# Designing a minibinder against GAU_1918

The target is GAU_1918, a UPF0102 family protein from Gemmatimonadota, or possibly one domain of it. Its site runs along an arginine-rich N-terminal helix and onto neighbouring strands and a loop.

Target sequence: MTRARQELGLLGERIAARWLIREGWQLVAHRFRHGHRDIDLIMQREQEVAFVEVKARRGEAFGSPVEAVHARKRRELVRSAKVWVDRHGTEGLEYRFDVLGILIDGQNVRVRHIEGAFQLS

Starting 79-residue binder: MNVEEIKKLKDKPATKETVRKAIAIAKKILEDPESDAPEGRPGDKALLLLHGIYMEGIAADEVDEDIEKEYKDLLRFRI

Here is the predicted structure of the unmutated complex.
């Protein structure tokens, strides 16, 4: 059971990254961890850096809203993102947090991209 | 080196050999630049089919540590 959830998460992240690369993003990091929580994907397109949370689901949850990121998780993600910014950030970059919903139904994938779901501050 | 080859494996019992073969085929598909083609999306389909076969392998107790590592390495990105 836990193994199946871990594998679905990895699959979702792989598909999400492929989708974002097709949209012109470059993958900067996968599962960046510092302290509190992993950031699933860090993507960059020109001067935009997106810290991306990937939510993969199976079945008929087709059309359901992508679940919001709870306040505690948001704070943990912001802390990890600030470490990344401290290490790798440069003047002129714009930072945001995105959520990418990956709905898997058989051999079909639907992607729901929520841009700027929350901010670094 | 196409999605149909993985589909054929879905009809077979999920043995260690079948799971390893599915990983190998999916890897070759993903190495092809055409796997990102908008029409058909063969890379995404290969990943979905492989995942199904891999899960059947887990259920059959056919996934050992080496197969798990091969599968997870395929899903990770090189940066």
């Amino acid at each position: 059971m836990t193994r199946a959830r871990q594998e679905l998460g990895l699959l979702g992240e792989r598909i999400a990254a492929r989708w974002l690369i097709r949209e012109g993003w470059q993958l900067v990091a996968h599962r960046f961890r510092h302290g509190h929580r992993d950031i699933d994907l860090i993507m960059q397109r020109e001067q935009e850096v997106a810290f991306v949370e990937v939510k993969a689901r199976r079945g008929e949850a087709f059309g359901s809203p992508v679940e919001a990121v709870h306040a505690r998780k948001r704070r943990e993600l912001v802390r990890s993102a600030k470490v990344w910014v401290d290490r790798h950030g440069t003047e002129g970059l714009e930072y945001r947090f995105d959520v990418l919903g990956i709905l898997i139904d058989g051999q079909n994938v639907r992607v729901r991209h929520i841009e700027g779901a929350f901010q670094l501050s | 080196m196409n999605v149909e080859e993985i589909k054929k494996l879905k009809d077979k019992p999920a043995t260690k050999e079948t799971v390893r073969k599915a990983i190998a085929i999916a890897k070759k598909i993903l190495e092809d630049p055409e796997s990102d083609a908008p029409e058909g999306r063969p890379g995404d389909k290969a990943l979905l089919l492989l995942h199904g076969i891999y899960m059947e392998g887990i259920a059959a107790d056919e996934v050992d540590e080496d197969i798990e590592k091969e599968y997870k390495d395929l899903l990770r990105f090189r940066i």

Every effect described rests on a model's assessment of the interface, so structures and outcomes alike are computed, not measured. Each variant is built on the baseline, the best design so far. Mutations are always in the binder.

## Variant 1

Problem: Binder Lys7 grazes target Gln107, His51 meets target Glu7, Leu11 and Arg58, and Arg76 lies near target Arg31. How does Lys7Ala with His51Lys and Arg76Leu fare?

Solution: It ranks far lower, and the model cannot place it reliably. Losing the histidine's hydrogen bond to Arg58 may contribute, but no mutation is tested alone.

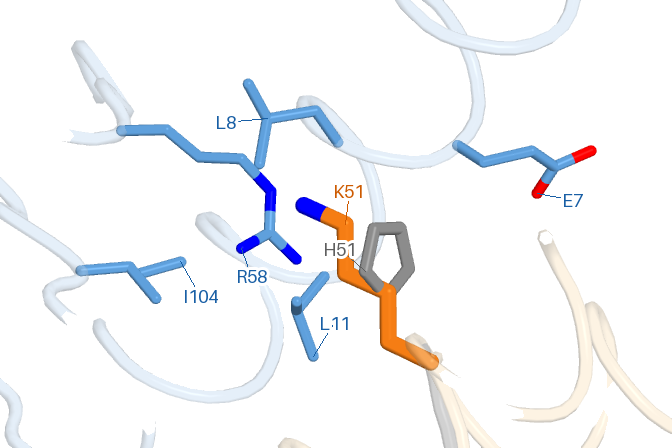
His51Lys overlaid on the earlier pose near target Glu7, Leu11 and Arg58, with the old side chain gray, the new orange and target residues blue. The close-ups each come from a single predicted structure, whose polar contacts are dashed; the text follows the consensus of the predictions, so the two can differ.

## Variant 2

Problem: In helix 3, Gly43 skims target Arg18 and Tyr54 rests against target Glu7. What do Gly43Glu and Tyr54Asp do?

Solution: The variant ranks far lower, its pose uncertain. Aspartate may repel Glu7, though Gly43Glu could also be responsible.

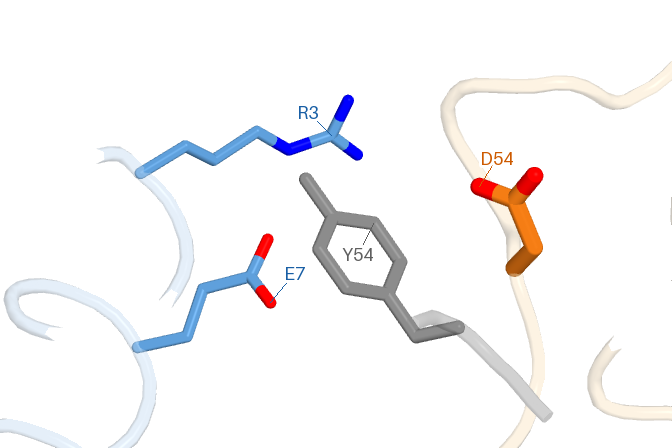
Tyr54Asp beside target Arg3 and Glu7.

## Variant 3

Problem: Ile58 contacts target Arg3, Lys72 forms a salt bridge with target Glu7, and Leu74's backbone hydrogen-bonds to target Arg14. What follows from Ile58Trp, Lys72Val and Leu74Asp?

Solution: The design ranks far lower, without a dependable pose. Added bulk, a lost charge pair or an acid replacing leucine could each be the cause.

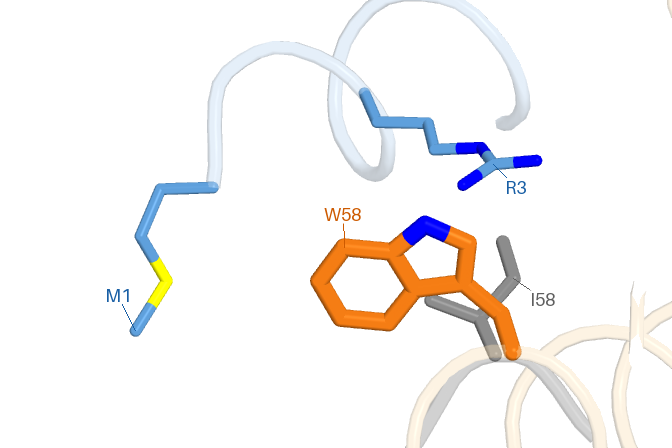
Ile58Trp overlaid on the earlier pose near target Met1 and Arg3.

## Variant 4

Problem: In the binder's tail, Phe77 touches target Arg14, Ala17, Leu27 and His30, while Ile79 touches target Leu27 and Ala29. How do Phe77Tyr and Ile79Met compare?

Solution: The pair ranks far higher and becomes the baseline. Tyr77 hydrogen-bonds to Arg14 and makes a backbone hydrogen bond with His30, while Met79 extends its contacts to target Val28. Tyrosine's added polarity and methionine's flexible reach may both suit this partly hydrophobic patch.

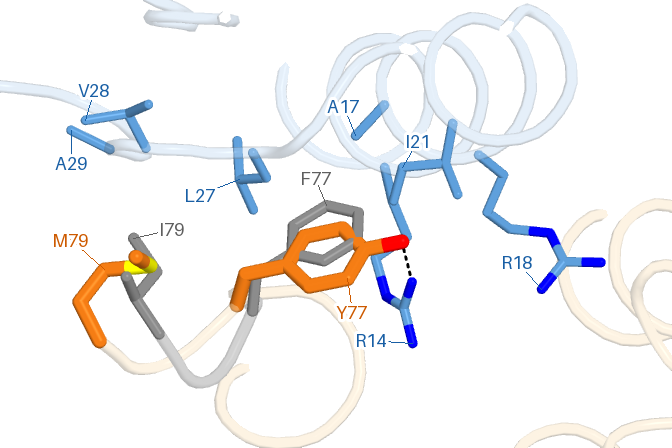
Phe77Tyr and Ile79Met among target Arg14, Ala17, Leu27 and Val28.

## Variant 5

Problem: Loop residue Asp36 pairs with target Arg18, and Leu75 in helix 4 covers target Leu10 and Leu11. What about Asp36Tyr with Leu75Gly?

Solution: This variant ranks far lower and cannot be docked with confidence. Removing a salt bridge and a hydrophobic side chain together probably costs too much.

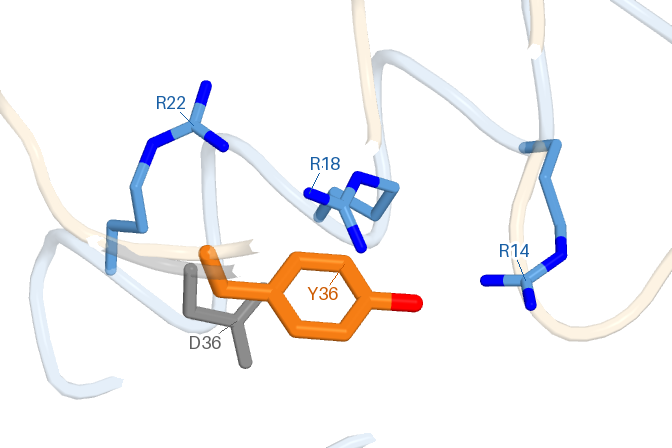
Asp36Tyr overlaid on the earlier pose near target Arg14, Arg18 and Arg22.

## Variant 6

Problem: Leu48 nestles among target Ile15, Ile104, Gln107 and Val109. Glu68 pairs with target Arg3, and Arg76 touches target His30. How do Leu48Phe, Glu68His and Arg76Asn fare?

Solution: Together they rank far lower. Phe48 trades Ile15 for target Gly106, His68 hydrogen-bonds to target Glu7, and Asn76 makes only glancing contacts. The salt bridges from binder positions 68 and 72 both vanish, which may outweigh the gains.

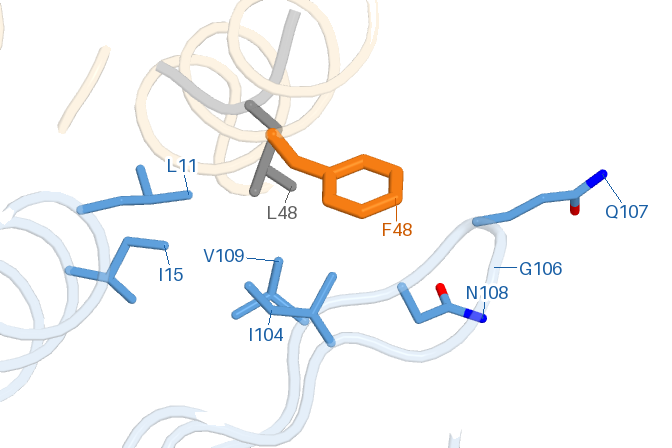
Leu48Phe among target Ile15, Ile104, Gln107 and Val109.

## Variant 7

Problem: Gly40, in the loop before helix 3, has no lasting target contact. What does Gly40Pro do?

Solution: It ranks higher and is carried forward. Pro40 also stays clear of the target, but binder Asp36 gains a salt bridge to target Arg22, while Ser35 and Asp44 lose their bonds to target Arg18. Proline may help by stiffening the loop.

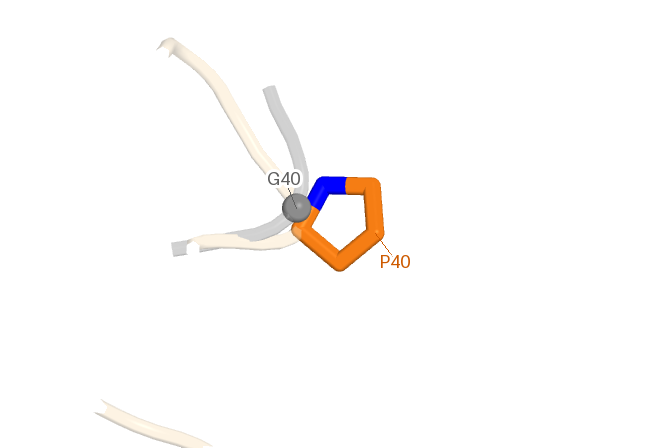
Gly40Pro, with no target residue close enough to draw.

## Variant 8

Problem: Ile58 in helix 3 leans on target Arg3. Does Ile58Leu change the ranking?

Solution: It ranks about level, so the baseline stays. Leu58 touches target Ala4 as well as Arg3, and the two similarly sized hydrophobic residues seem interchangeable.

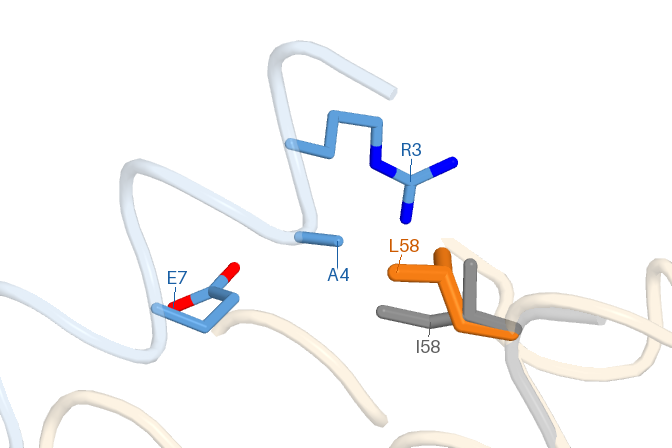
Ile58Leu near target Arg3, Ala4 and Glu7.

## Variant 9

Problem: Leu47 lies against target Arg14, and Leu75 against target Leu10 and Leu11. How do Leu47Ala and Leu75Phe perform?

Solution: They rank far lower, leaving the pose unresolved. Alanine may leave a gap and phenylalanine may crowd its neighbours, but their effects cannot be separated.

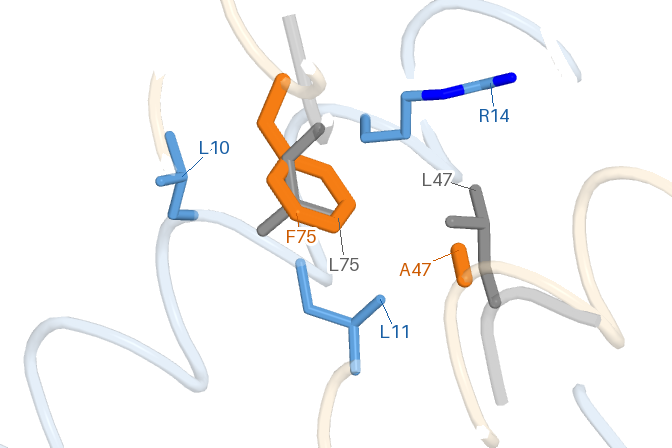
Leu75Phe and Leu47Ala around target Leu10, Leu11 and Arg14.

## Variant 10

Problem: Leu30 in helix 2 brushes target Arg14, to which Leu74's backbone hydrogen-bonds. What happens with Leu30Ala and Leu74Ala?

Solution: The result ranks far lower. Ala74 keeps the backbone bond and Ala30 gains backbone bonds to Arg14 and target Arg18, but binder Asp36 loses both salt bridges. The leucines may support the fold that positions it.

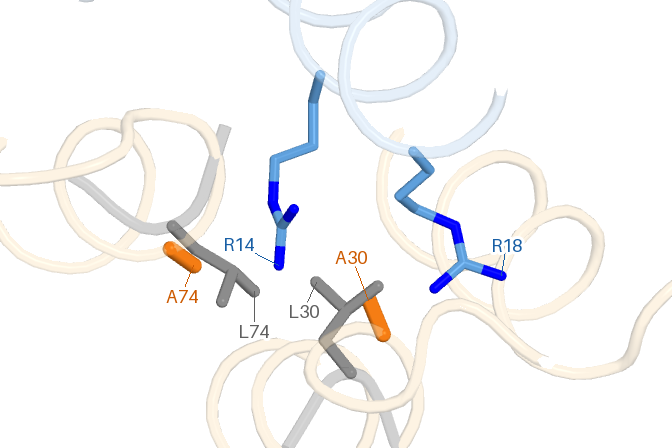
Leu30Ala and Leu74Ala near target Arg14 and Arg18, with the old binder overlaid on the new pose.

## Variant 11

Problem: In the current baseline, Met79 touches target Glu13, Arg14, Ala17, Leu27 and His30, and its backbone hydrogen-bonds to target Arg18. How does Met79Pro fare?

Solution: Proline ranks far lower. It only grazes target Leu27 and Val28, probably because its short, rigid ring cannot reach across the patch.

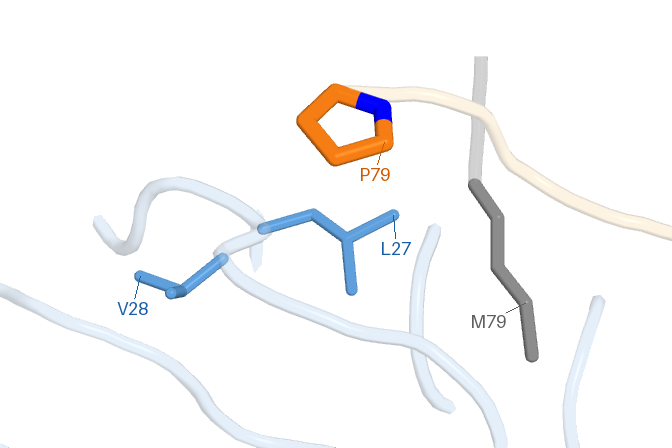
Met79Pro near target Leu27 and Val28, with the old binder overlaid on the new pose.

## Variant 12

Problem: Val19 in helix 2 has no regular target contact, Tyr54 meets target Glu7, and Ile58 meets target Arg3. What do Val19Ile, Tyr54His and Ile58Leu do?

Solution: The combination ranks higher and becomes the baseline. His54 adds a hydrogen bond to Glu7, Leu58 sits against target Ala4, and Ile19 stays off the interface, while binder Lys72 loses its salt bridge. Since Ile58Leu alone is neutral, the new hydrogen bond is a plausible cause, though Val19Ile may contribute.

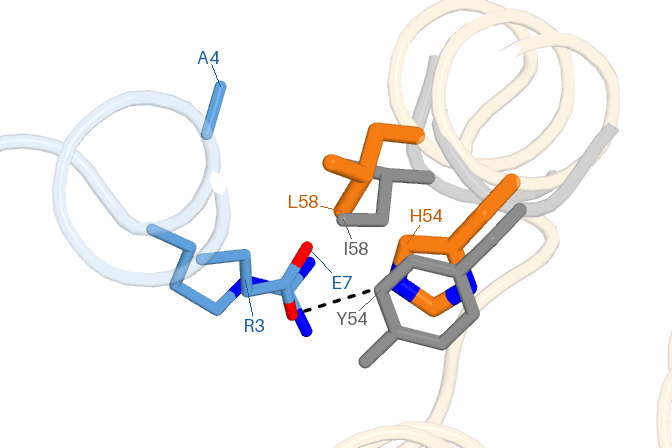
Ile58Leu and Tyr54His beside target Arg3, Ala4 and Glu7.

## Variant 13

Problem: Loop residue Asp64 lightly touches target Arg3. What is the effect of Asp64Trp?

Solution: It ranks far lower. Trp64 contacts and hydrogen-bonds to target Glu7, but binder Arg41 and Asp44 lose target Arg22, and Leu48 loses target Val109. The bulky ring may unsettle the wider interface.

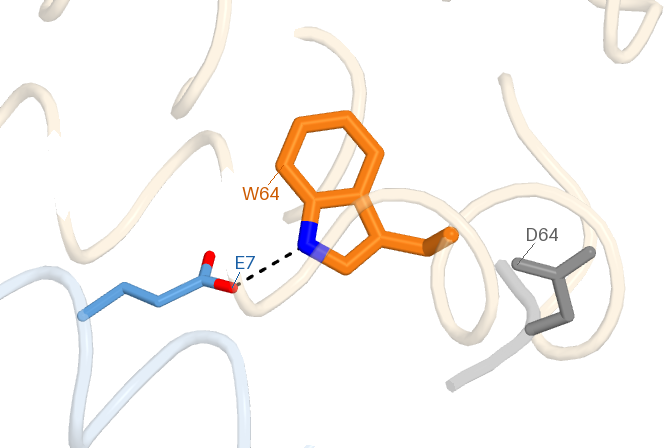
Asp64Trp at target Glu7, with the old binder overlaid on the new pose.

## Variant 14

Problem: Lys7 in helix 1 and Lys45 in helix 3 both skim target Gln107. How do Lys7Arg and Lys45Phe compare?

Solution: The pair ranks lower. Both new residues still only skim Gln107, so the contacts do not explain the drop.

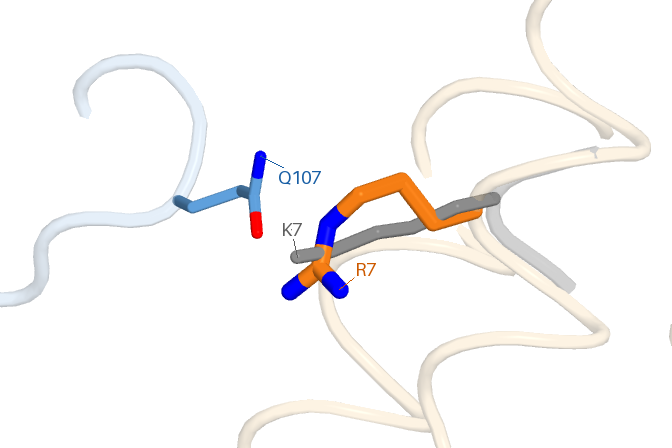
Lys7Arg near target Gln107.

## Variant 15

Problem: His51 rests on target Leu11, and the backbone of Val63 hydrogen-bonds to target Arg3. What follows from His51Phe and Val63Asp?

Solution: They rank far lower. The pose shifts, Phe51 meets target Arg58 instead, Asp63 loses contact, and binder His54 loses its bond to target Glu7. Either mutation could be displacing the binder.

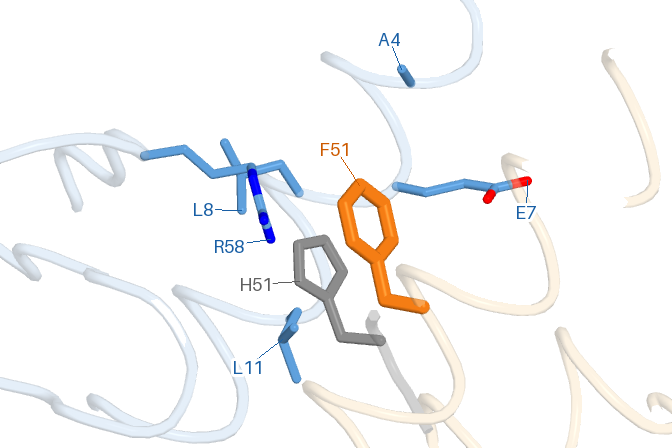
His51Phe among target Glu7, Leu11 and Arg58.

## Variant 16

Problem: Leu58 sits against target Ala4. What does Leu58Lys do?

Solution: Lysine ranks far lower. It holds no stable target contact, and binder Val63 loses its backbone bond to target Arg3. A positive charge probably suits neither nonpolar Ala4 nor neighbouring Arg3.

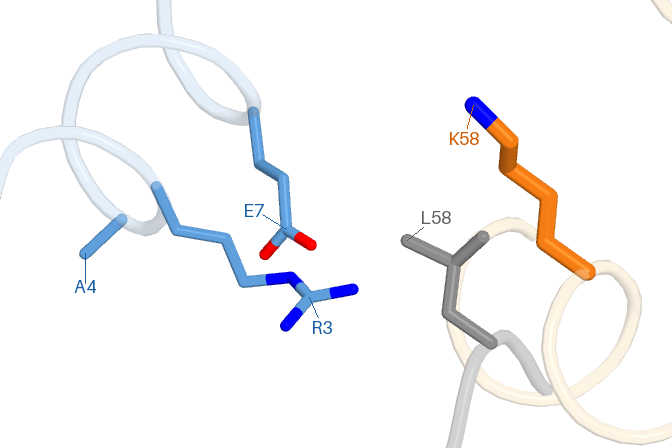
Leu58Lys near target Arg3, Ala4 and Glu7.

## What the target wants

The best design is variant 12, which carries Val19Ile, Gly40Pro, Tyr54His, Ile58Leu, Phe77Tyr and Ile79Met. It ranks far higher than the start, and its interface is confidently predicted.

Final sequence: MNVEEIKKLKDKPATKETIRKAIAIAKKILEDPESDAPEPRPGDKALLLLHGIHMEGLAADEVDEDIEKEYKDLLRYRM

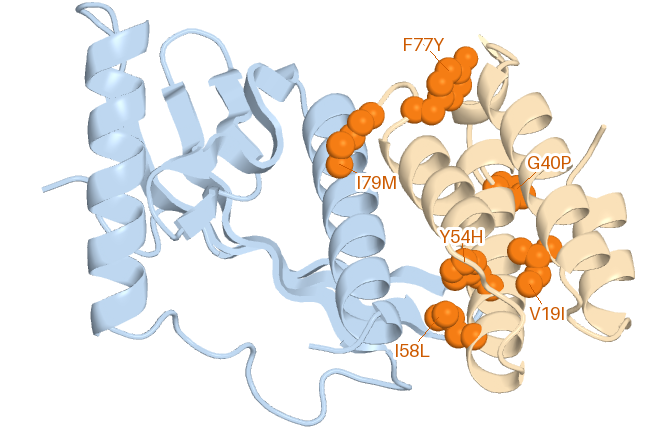
The final complex, with the target pale blue, the binder pale orange and side chains changed from the start as orange spheres.

The predictions favor acidic binder residues facing the target's arginines: Asp36 and Asp44 for Arg18 and Arg22, and Glu68 for Arg3. They also favor leucines at binder positions 47, 48 and 75 against the target helix and the region around Val109, with leucine or isoleucine at 58 and histidines at 51 and 54, beside target Leu11 and Glu7. Much of this evidence comes from combined mutations and is tentative.

In the tail, they favor Tyr77 with a long, flexible Met79, lying across the patch from target Arg14 to Leu27. Away from the target, they favor proline at binder position 40.

The clearest things to avoid, each tested alone, are lysine at 58, tryptophan at 64 and proline at 79. New contacts are no guarantee of a higher rank when established ones are lost elsewhere.